# Editing a nanobody against glutathione transferase

The target, glutathione transferase: MKIYQARIAPNPRRVRIFLAEKDIAMEYVEVDIQKGEQYSPEFKQKNVLGLLPVLELDDGSHLSESIAICRYFEEVQPEPLLFGRDAKEKAIVEMWIRRCDFYFMFPTGMCFQNTSDYFKGLKRQVPEWGELCREKSAKFFNLLNNHFEHNDYLAGDYFSIADISAFCTVDFAKVIQQRIQPEHTHLQRWYDAVAARPSSKA

The starting nanobody, numbered sequentially along the chain: EVQLVESGGGLVQPGRSLTLSCAASGFTISKYDIGWYRQAPGKQRELVAAIVLLTTEYADSVKGRFTISRDNAKNSIYLQMNSLRPEDTALYYCAAETFGSSSKPDYWGQGTQVTVSS

Folding the sequences together gives this model.
């Protein structure tokens, strides 16, 4: 098996951290996103959306979507559990995954894609939309700080894929000049706890 | 072993320019978040400029005057400082961090002194 990825991108990083938490070794194949390799006809045969990451299974089939890839490996090797244990925990983890994807990663990514020279010539940009998305990303930083005042992790008192997702997005937000601020004391505490895990360097 | 070595500091008159250099060894600069920090006497160390992926960031106090850049072939980063002011006087540090850390850099240089006075 191998995973097509870009080391600088947050969604492939979710998978790297997840697999490291499970001690699963993987071959990573770098895709040059600045040259637009993910948009080539060859790559679109692996993922019709031209997005990273993509898991290539041993039978040569392909699975995309970082959370779907993580869920596949949770089924293959359940321990340590990162998607929750019972119906309630699994639902809470899923709720936070979706919150992070729709209200945190998406606006952060839209700001980056629409305001950064990194994507000049690769896609049509709408700077005003990007700036509105910057505000949404900043609001989510505040939401996280308030949440971590009373919780050790996103889903409660246990580490999960939801924390991996938020952690990757917090780091990624640097590309839109969004950083943890001095008043974000609870967010900083949570961030430091996740960053102290060896998997955070995967 | 990761090493960062700053150079190019010195004494300069207000309004003049200076270029700081930072040579990296033991890692490839394009795989790290990199930046320049400074510490004035009696003050805390502050971010001056950073390259995060391909995106640059500047402290408000230096915007329009300072430019961060890198040369991947020389594995080096630079800080071009124009229109220097006495308040830019500080010890300037080059720093690198593993992608994904926002609390503090993993590696620091020894610093190079910049003094702006008439």
């Amino acid at each position: 098996m191998k995973i097509y990825q870009a080391r600088i991108a947050p969604n492939p990083r979710r998978v790297r951290i997840f697999l490291a938490e499970k001690d699963i070794a993987m071959e990573y194949v770098e895709v040059d996103i600045q040259k637009g390799e993910q948009y080539s006809p060859e790559f679109k045969q692996k993922n019709v959306l031209g997005l990273l990451p993509v898991l290539e299974l041993d039978d040569g089939s392909h699975l995309s979507e970082s959370i779907a890839i993580c869920r596949y490996f949770e089924e293959v090797q359940p321990e340590p559990l990162l998607f929750g244990r019972d119906a309630k925990e699994k639902a809470i983890v899923e709720m936070w995954i979706r919150r992070c994807d729709f209200y945190f990663m998406f606006p952060t990514g839209m700001c980056f894609q629409n305001t950064s020279d990194y994507f000049k010539g690769l896609k049509r940009q709408v700077p005003e939309w990007g700036e509105l998305c910057r505000e949404k990303s900043a609001k989510f930083f505040n939401l996280l700080n308030n949440h971590f005042e009373h919780n050790d992790y996103l889903a409660g008192d246990y580490f999960s894929i939801a924390d991996i997702s938020a952690f990757c997005t917090v780091d990624f937000a640097k590309v839109i000049q969004q950083r943890i601020q001095p008043e974000h004391t609870h967010l900083q505490r949570w961030y430091d706890a996740v960053a102290a895990r060896p998997s955070s360097k995967a | 072993e990761v090493q960062l070595v700053e150079s190019g500091g010195g004494l300069v008159q207000p309004g003049r320019s200076l270029t700081l250099s930072c040579a990296a060894s033991g890692f490839t600069i394009s795989k790290y978040d990199i930046g320049w920090y400074r510490q004035a006497p009696g003050k805390q160390r502050e971010l001056v400029a950073a390259i995060v992926l391909l995106t640059t960031e500047y402290a408000d106090s230096v915007k329009g005057r300072f430019t961060i850049s890198r040369d991947n072939a020389k594995n080096s980063i630079y800080l071009q400082m124009n229109s220097l002011r006495p308040e830019d006087t500080a010890l300037y540090y080059c720093a690198a961090e593993t992608f994904g850390s926002s609390s503090k850099p993993d590696y620091w240089g020894q610093g190079t002194q910049v003094t702006v006075s008439s």

All structures and effects on binding here are a prediction model's estimates, not measurements.

## Glutamate 57 to tryptophan, serine 102 to tyrosine

The starting binder has no reliable pose, so its Glu57 (CDR2) and Ser102 (CDR3) have no assignable partners. All told, this doubly aromatic mutant is predicted to bind more weakly. It also lacks a pose, so contacts cannot explain why.

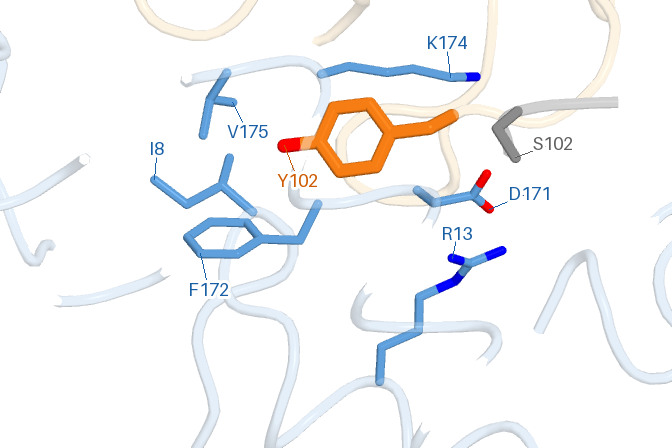
Serine 102 to tyrosine near target Arg13, Asp171 and Lys174, with the old binder overlaid on the new pose (old side chain gray, new orange, target blue). Here and below, any dashes link polar atoms that lie close in one sampled model; a bond that most other predictions lack is treated as absent in the text.

## Glutamate 57 to aspartate, aspartate 106 to tyrosine

These edits shorten a CDR2 acid and make a CDR3 acid aromatic. The mutant is expected to lose affinity against the starting design, still the incumbent. Its placement remains uncertain.

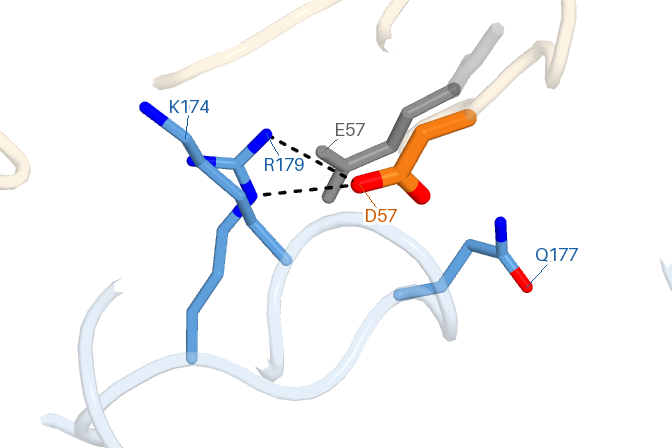
Glutamate 57 to aspartate, with target Lys174, Gln177 and Arg179.

## Leucine 54 to phenylalanine, threonine 98 to tyrosine, phenylalanine 99 to glutamate, serine 103 to arginine

CDR2 gains a ring, while CDR3 moves one and acquires two charges. The modelled interaction loses strength against the incumbent, with no dependable pose to show why.

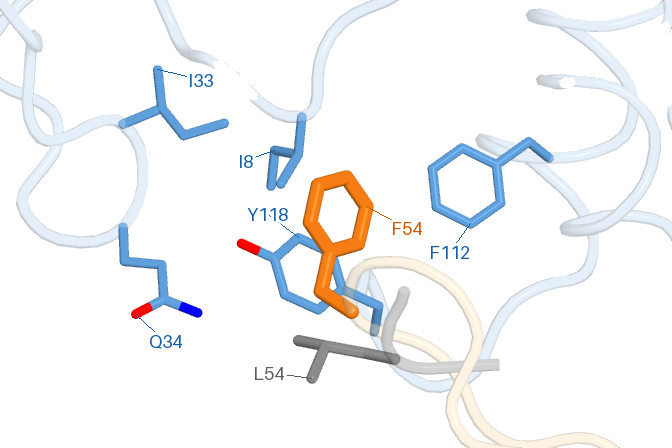
Leucine 54 to phenylalanine, with target Ile8, Phe112 and Tyr118.

## Leucine 53 to valine, phenylalanine 99 to tyrosine

A CDR2 side chain shrinks and a CDR3 ring gains a hydroxyl. The model says this pair weakens the interface, whose geometry stays unresolved.

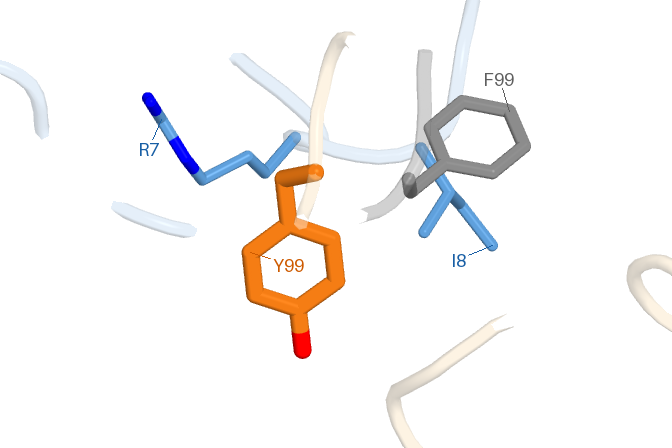
Phenylalanine 99 to tyrosine near target Arg7 and Ile8, with the old binder overlaid on the new pose.

## Glutamate 97 to leucine

A hydrophobic side chain replaces an acid in CDR3. The binder loses predicted affinity. The loss belongs to this edit alone, though no trustworthy contacts account for it.

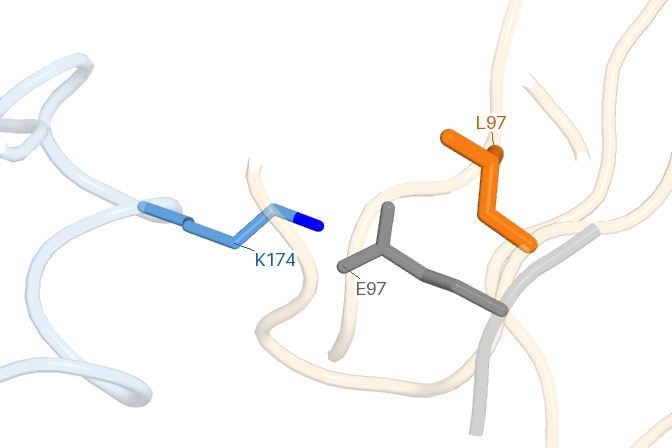
Glutamate 97 to leucine, with target Lys174.

## Glycine 100 to tyrosine

A flexible CDR3 position receives a bulky ring. The edit is computed to be affinity-lowering, again without a settled pose.

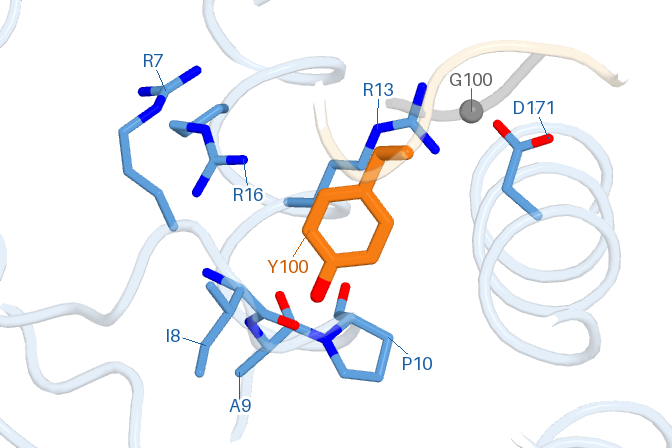
Glycine 100 to tyrosine, with target Arg7, Arg13 and Asp171.

## Threonine 55 to phenylalanine, glycine 100 to methionine

CDR2 and CDR3 both gain hydrophobic bulk. Overall, the mutant is predicted to bind more weakly. Both replacements of Gly100 may restrict the loop, but no reliable pose supports that inference.

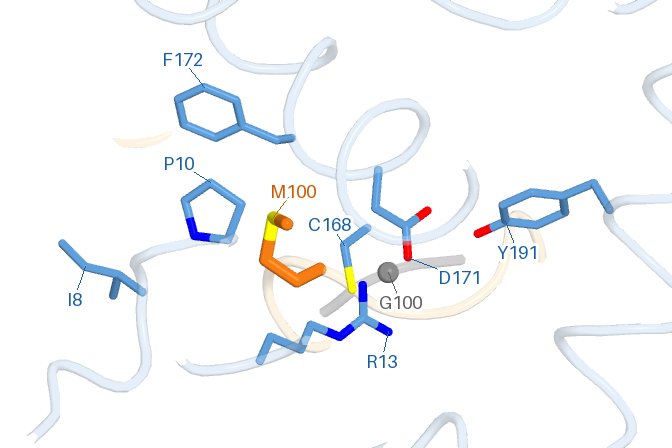
Glycine 100 to methionine, with target Pro10, Arg13 and Phe172.

## Phenylalanine 99 to glutamine, serine 101 to glycine

In CDR3 of the still unplaced starting binder, a ring becomes an amide and a small side chain disappears. The mutant is expected to gain a great deal of affinity and becomes the incumbent.

A credible pose emerges: binder Gln99 rests against target Ile8, and Gly101 grazes the target's Arg13, Asp171 and Lys174. Glycine may let the loop bend into a tight space, although the two edits cannot be credited separately.

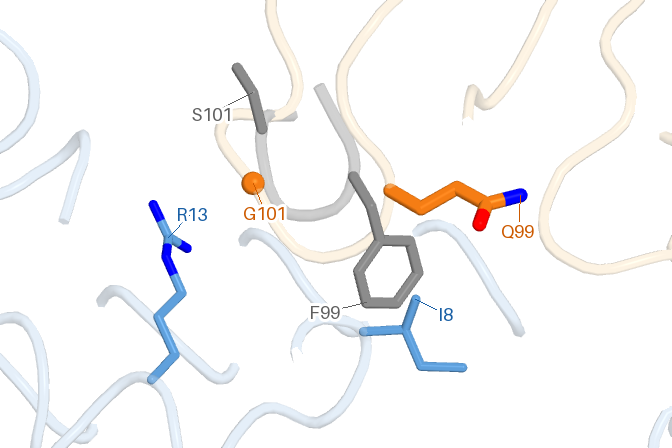
Phenylalanine 99 to glutamine and serine 101 to glycine near target Ile8 and Arg13, with the old binder overlaid on the new pose.

## Leucine 53 to alanine, serine 102 to glutamate

The incumbent's Leu53 nestles among target Ile8, Phe112, Tyr118 and Val175, and its Ser102 hydrogen-bonds to target Tyr191. The modelled interaction loses much of its strength, and the pose becomes uncertain. Alanine probably underfills the hydrophobic patch, while glutamate may fit poorly where a small hydroxyl serves.

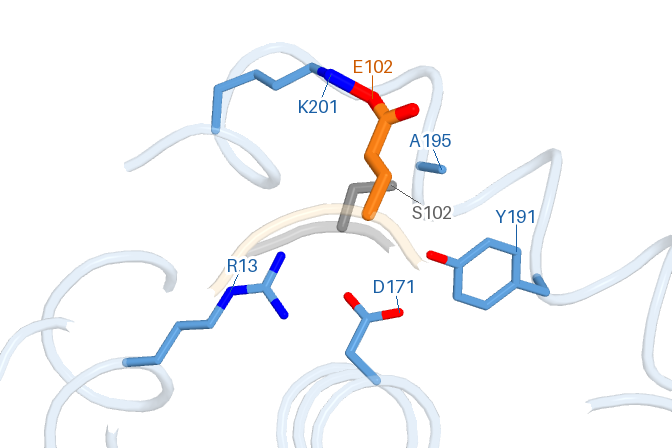
Serine 102 to glutamate, with target Arg13, Asp171 and Tyr191.

## Serine 103 to threonine

In CDR3, Ser103 makes backbone hydrogen bonds with target Asp171 and Tyr191, and a side-chain bond to Asp171. The model says the edit strengthens the interface, and it is carried forward.

Thr103 keeps the backbone bonds, directs its hydroxyl to Tyr191 and lies against target Asp171 and Lys174. The extra methyl group likely adds packing without sacrificing hydrogen bonding.

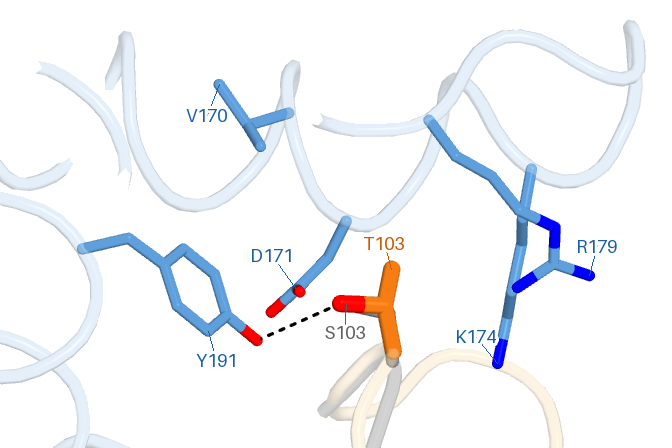
Serine 103 to threonine, with target Asp171, Lys174 and Tyr191.

## Leucine 54 to glycine, threonine 55 to asparagine, threonine 98 to glutamate, lysine 104 to asparagine

In CDR2, Leu54 leans on target Tyr118, and Thr55 brushes target Ser116, Val175 and Gln177. In CDR3, Thr98 just reaches target Lys174, while Lys104 lies against target Tyr191 and pairs with Asp192. The mutant gains predicted affinity, and all four edits join the incumbent.

Glu98 forms a salt bridge with target Arg7, and Asn55 hydrogen-bonds to Ser116. Gly54 has no persistent contact, and Asn104 only skims target Tyr191 and Ala195. Elsewhere, binder Glu97 settles against Lys174 and Thr103 adds a hydrogen bond to target Asp171. The new contacts plausibly outweigh those surrendered, but no edit is isolated.

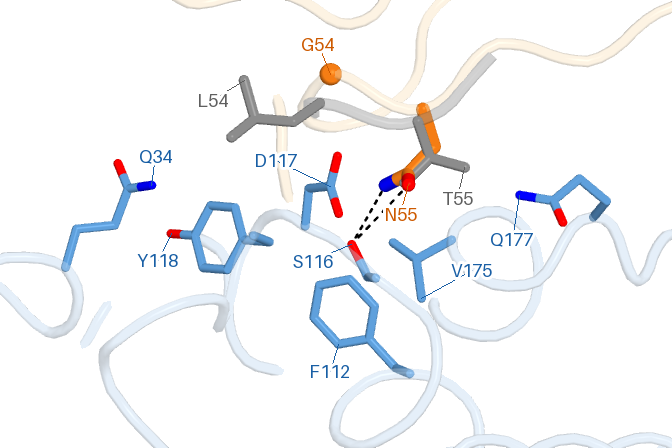
Threonine 55 to asparagine and leucine 54 to glycine, with target Ser116, Tyr118 and Val175.

## Glycine 101 to tyrosine

The binder's Gly101 lightly contacts target Arg13, Asp171 and Lys174. The edit is computed to be strongly affinity-lowering, and no reliable pose survives. The loop probably lacks room for a ring here, or needs glycine's backbone freedom.

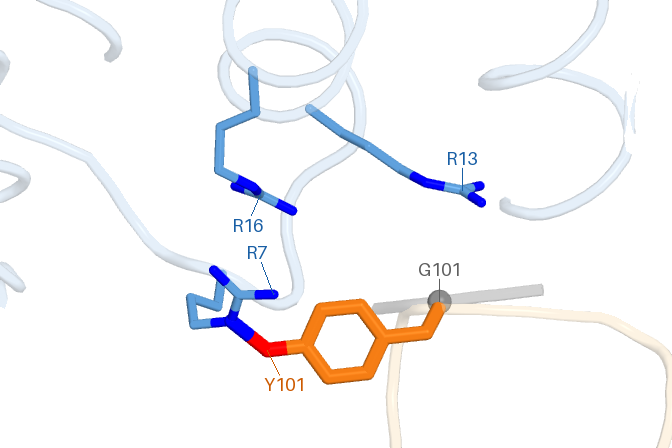
Glycine 101 to tyrosine, with target Arg7, Arg13 and Arg16.

## Alanine 50 to phenylalanine, leucine 53 to lysine

In CDR2, Ala50 grazes target Arg179, and Leu53 sits against target Tyr118 and Val175. All told, the mutant is predicted to bind far more weakly.

Phe50 still only grazes Arg179, and Lys53 keeps Val175 but loses Tyr118. Binder Gln99 gains packing against target Ile8, while Thr103 loses its side-chain bond to target Asp171. Placing a charge on a hydrophobic patch is a likely cost, though the added ring may contribute.

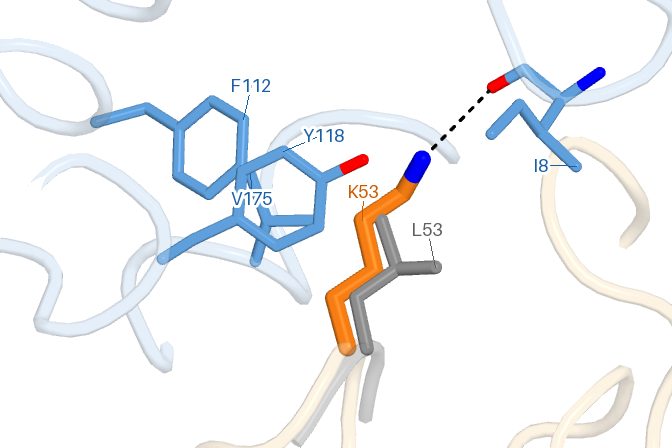
Leucine 53 to lysine, with target Ile8, Phe112, Tyr118 and Val175.

## Aspartate 33 to asparagine, leucine 53 to phenylalanine, asparagine 55 to isoleucine, glutamate 97 to arginine

Asp33 (CDR1) and Glu97 (CDR3) both form salt bridges with target Lys174. Binder Leu53 contacts target Tyr118 and Val175, and Asn55 bonds to target Ser116. The mutant is expected to lose much of the incumbent's affinity and cannot be placed with confidence. Neutralizing one partner of Lys174 and reversing the other's charge is a plausible cause, inseparable from the CDR2 edits.

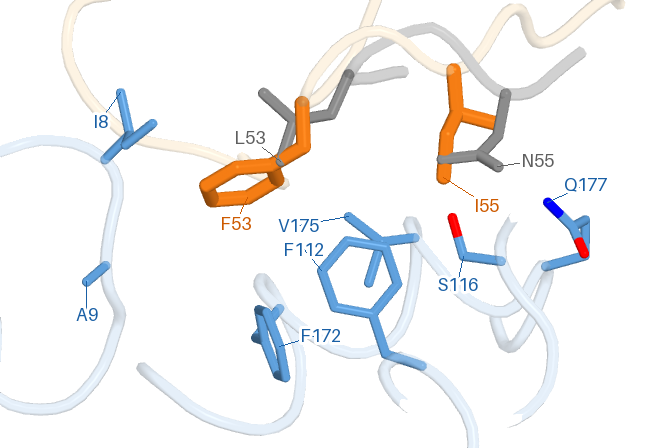
Leucine 53 to phenylalanine and asparagine 55 to isoleucine, with target Phe112, Ser116 and Val175.

## Isoleucine 34 to valine, glutamate 98 to arginine, glutamine 99 to phenylalanine, threonine 103 to asparagine

Ile34 in CDR1 has no lasting target contact. In CDR3, Glu98 pairs with target Arg7, Gln99 brushes target Arg7 and Ile8, and Thr103 engages target Asp171, Lys174 and Tyr191. The modelled interaction weakens sharply against the incumbent.

Arg98 now brings positive charge close to Arg7, Phe99 rests on Ile8, and Val34 remains uninvolved. Asn103 keeps the backbone bonds and a side-chain bond to Asp171, but loses threonine's packing and its side-chain bond to Tyr191. Binder Ser102 also loses its bond to Tyr191, and Glu97 its packing against Lys174. Repulsion and a loosened loop probably combine.

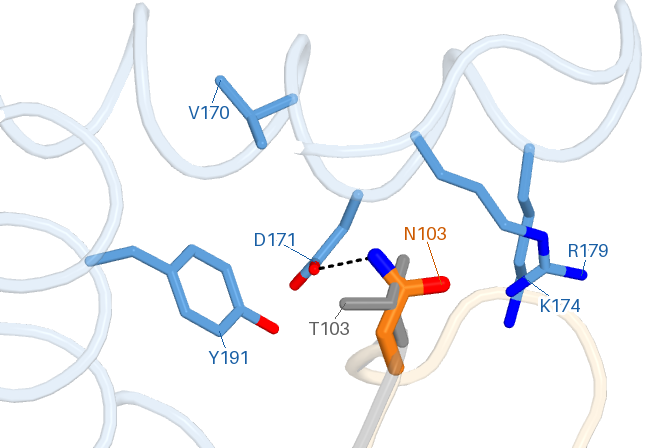
Threonine 103 to asparagine, with target Asp171, Lys174 and Tyr191.

## The final design

The best design, predicted to bind far better than the start: EVQLVESGGGLVQPGRSLTLSCAASGFTISKYDIGWYRQAPGKQRELVAAIVLGNTEYADSVKGRFTISRDNAKNSIYLQMNSLRPEDTALYYCAAEEQGGSTNPDYWGQGTQVTVSS

It carries Gly54, Asn55, Glu98, Gln99, Gly101, Thr103 and Asn104.

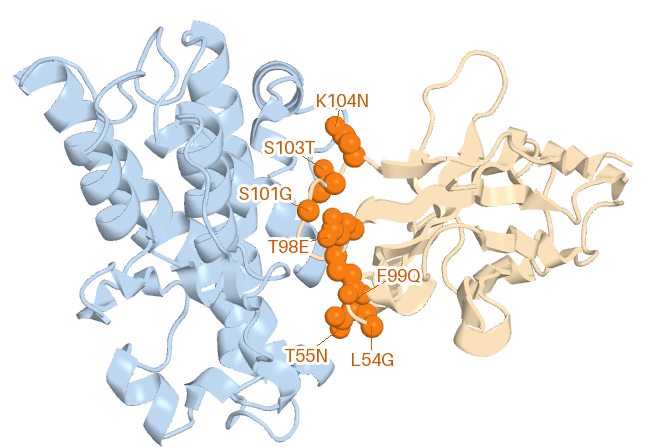
The final complex, with the target pale blue, the binder pale orange and side chains that differ from the start as orange spheres.

## What this target wants

The predictions favor binder acids facing the target's basic residues: Asp33 and Glu97 at Lys174, Glu57 at Arg179, Glu98 at Arg7, and Asp106 at Lys201. They also favor compact hydrogen-bonding side chains, with Asn55 at target Ser116, Ser102 at target Tyr191, and Thr103 at target Asp171 and Tyr191. Threonine 103 is the only gain traced to a single edit. Aliphatic residues supply packing: Val52 and Leu53 around target Val175, and framework Leu47 against target Arg179.

The predictions disfavor tyrosine in place of the binder's glycines at 100 and 101, and leucine in place of Glu97. Positive charge at binder positions 97 or 98 and replacement of Leu53 also appear costly, although that evidence comes only from combined edits.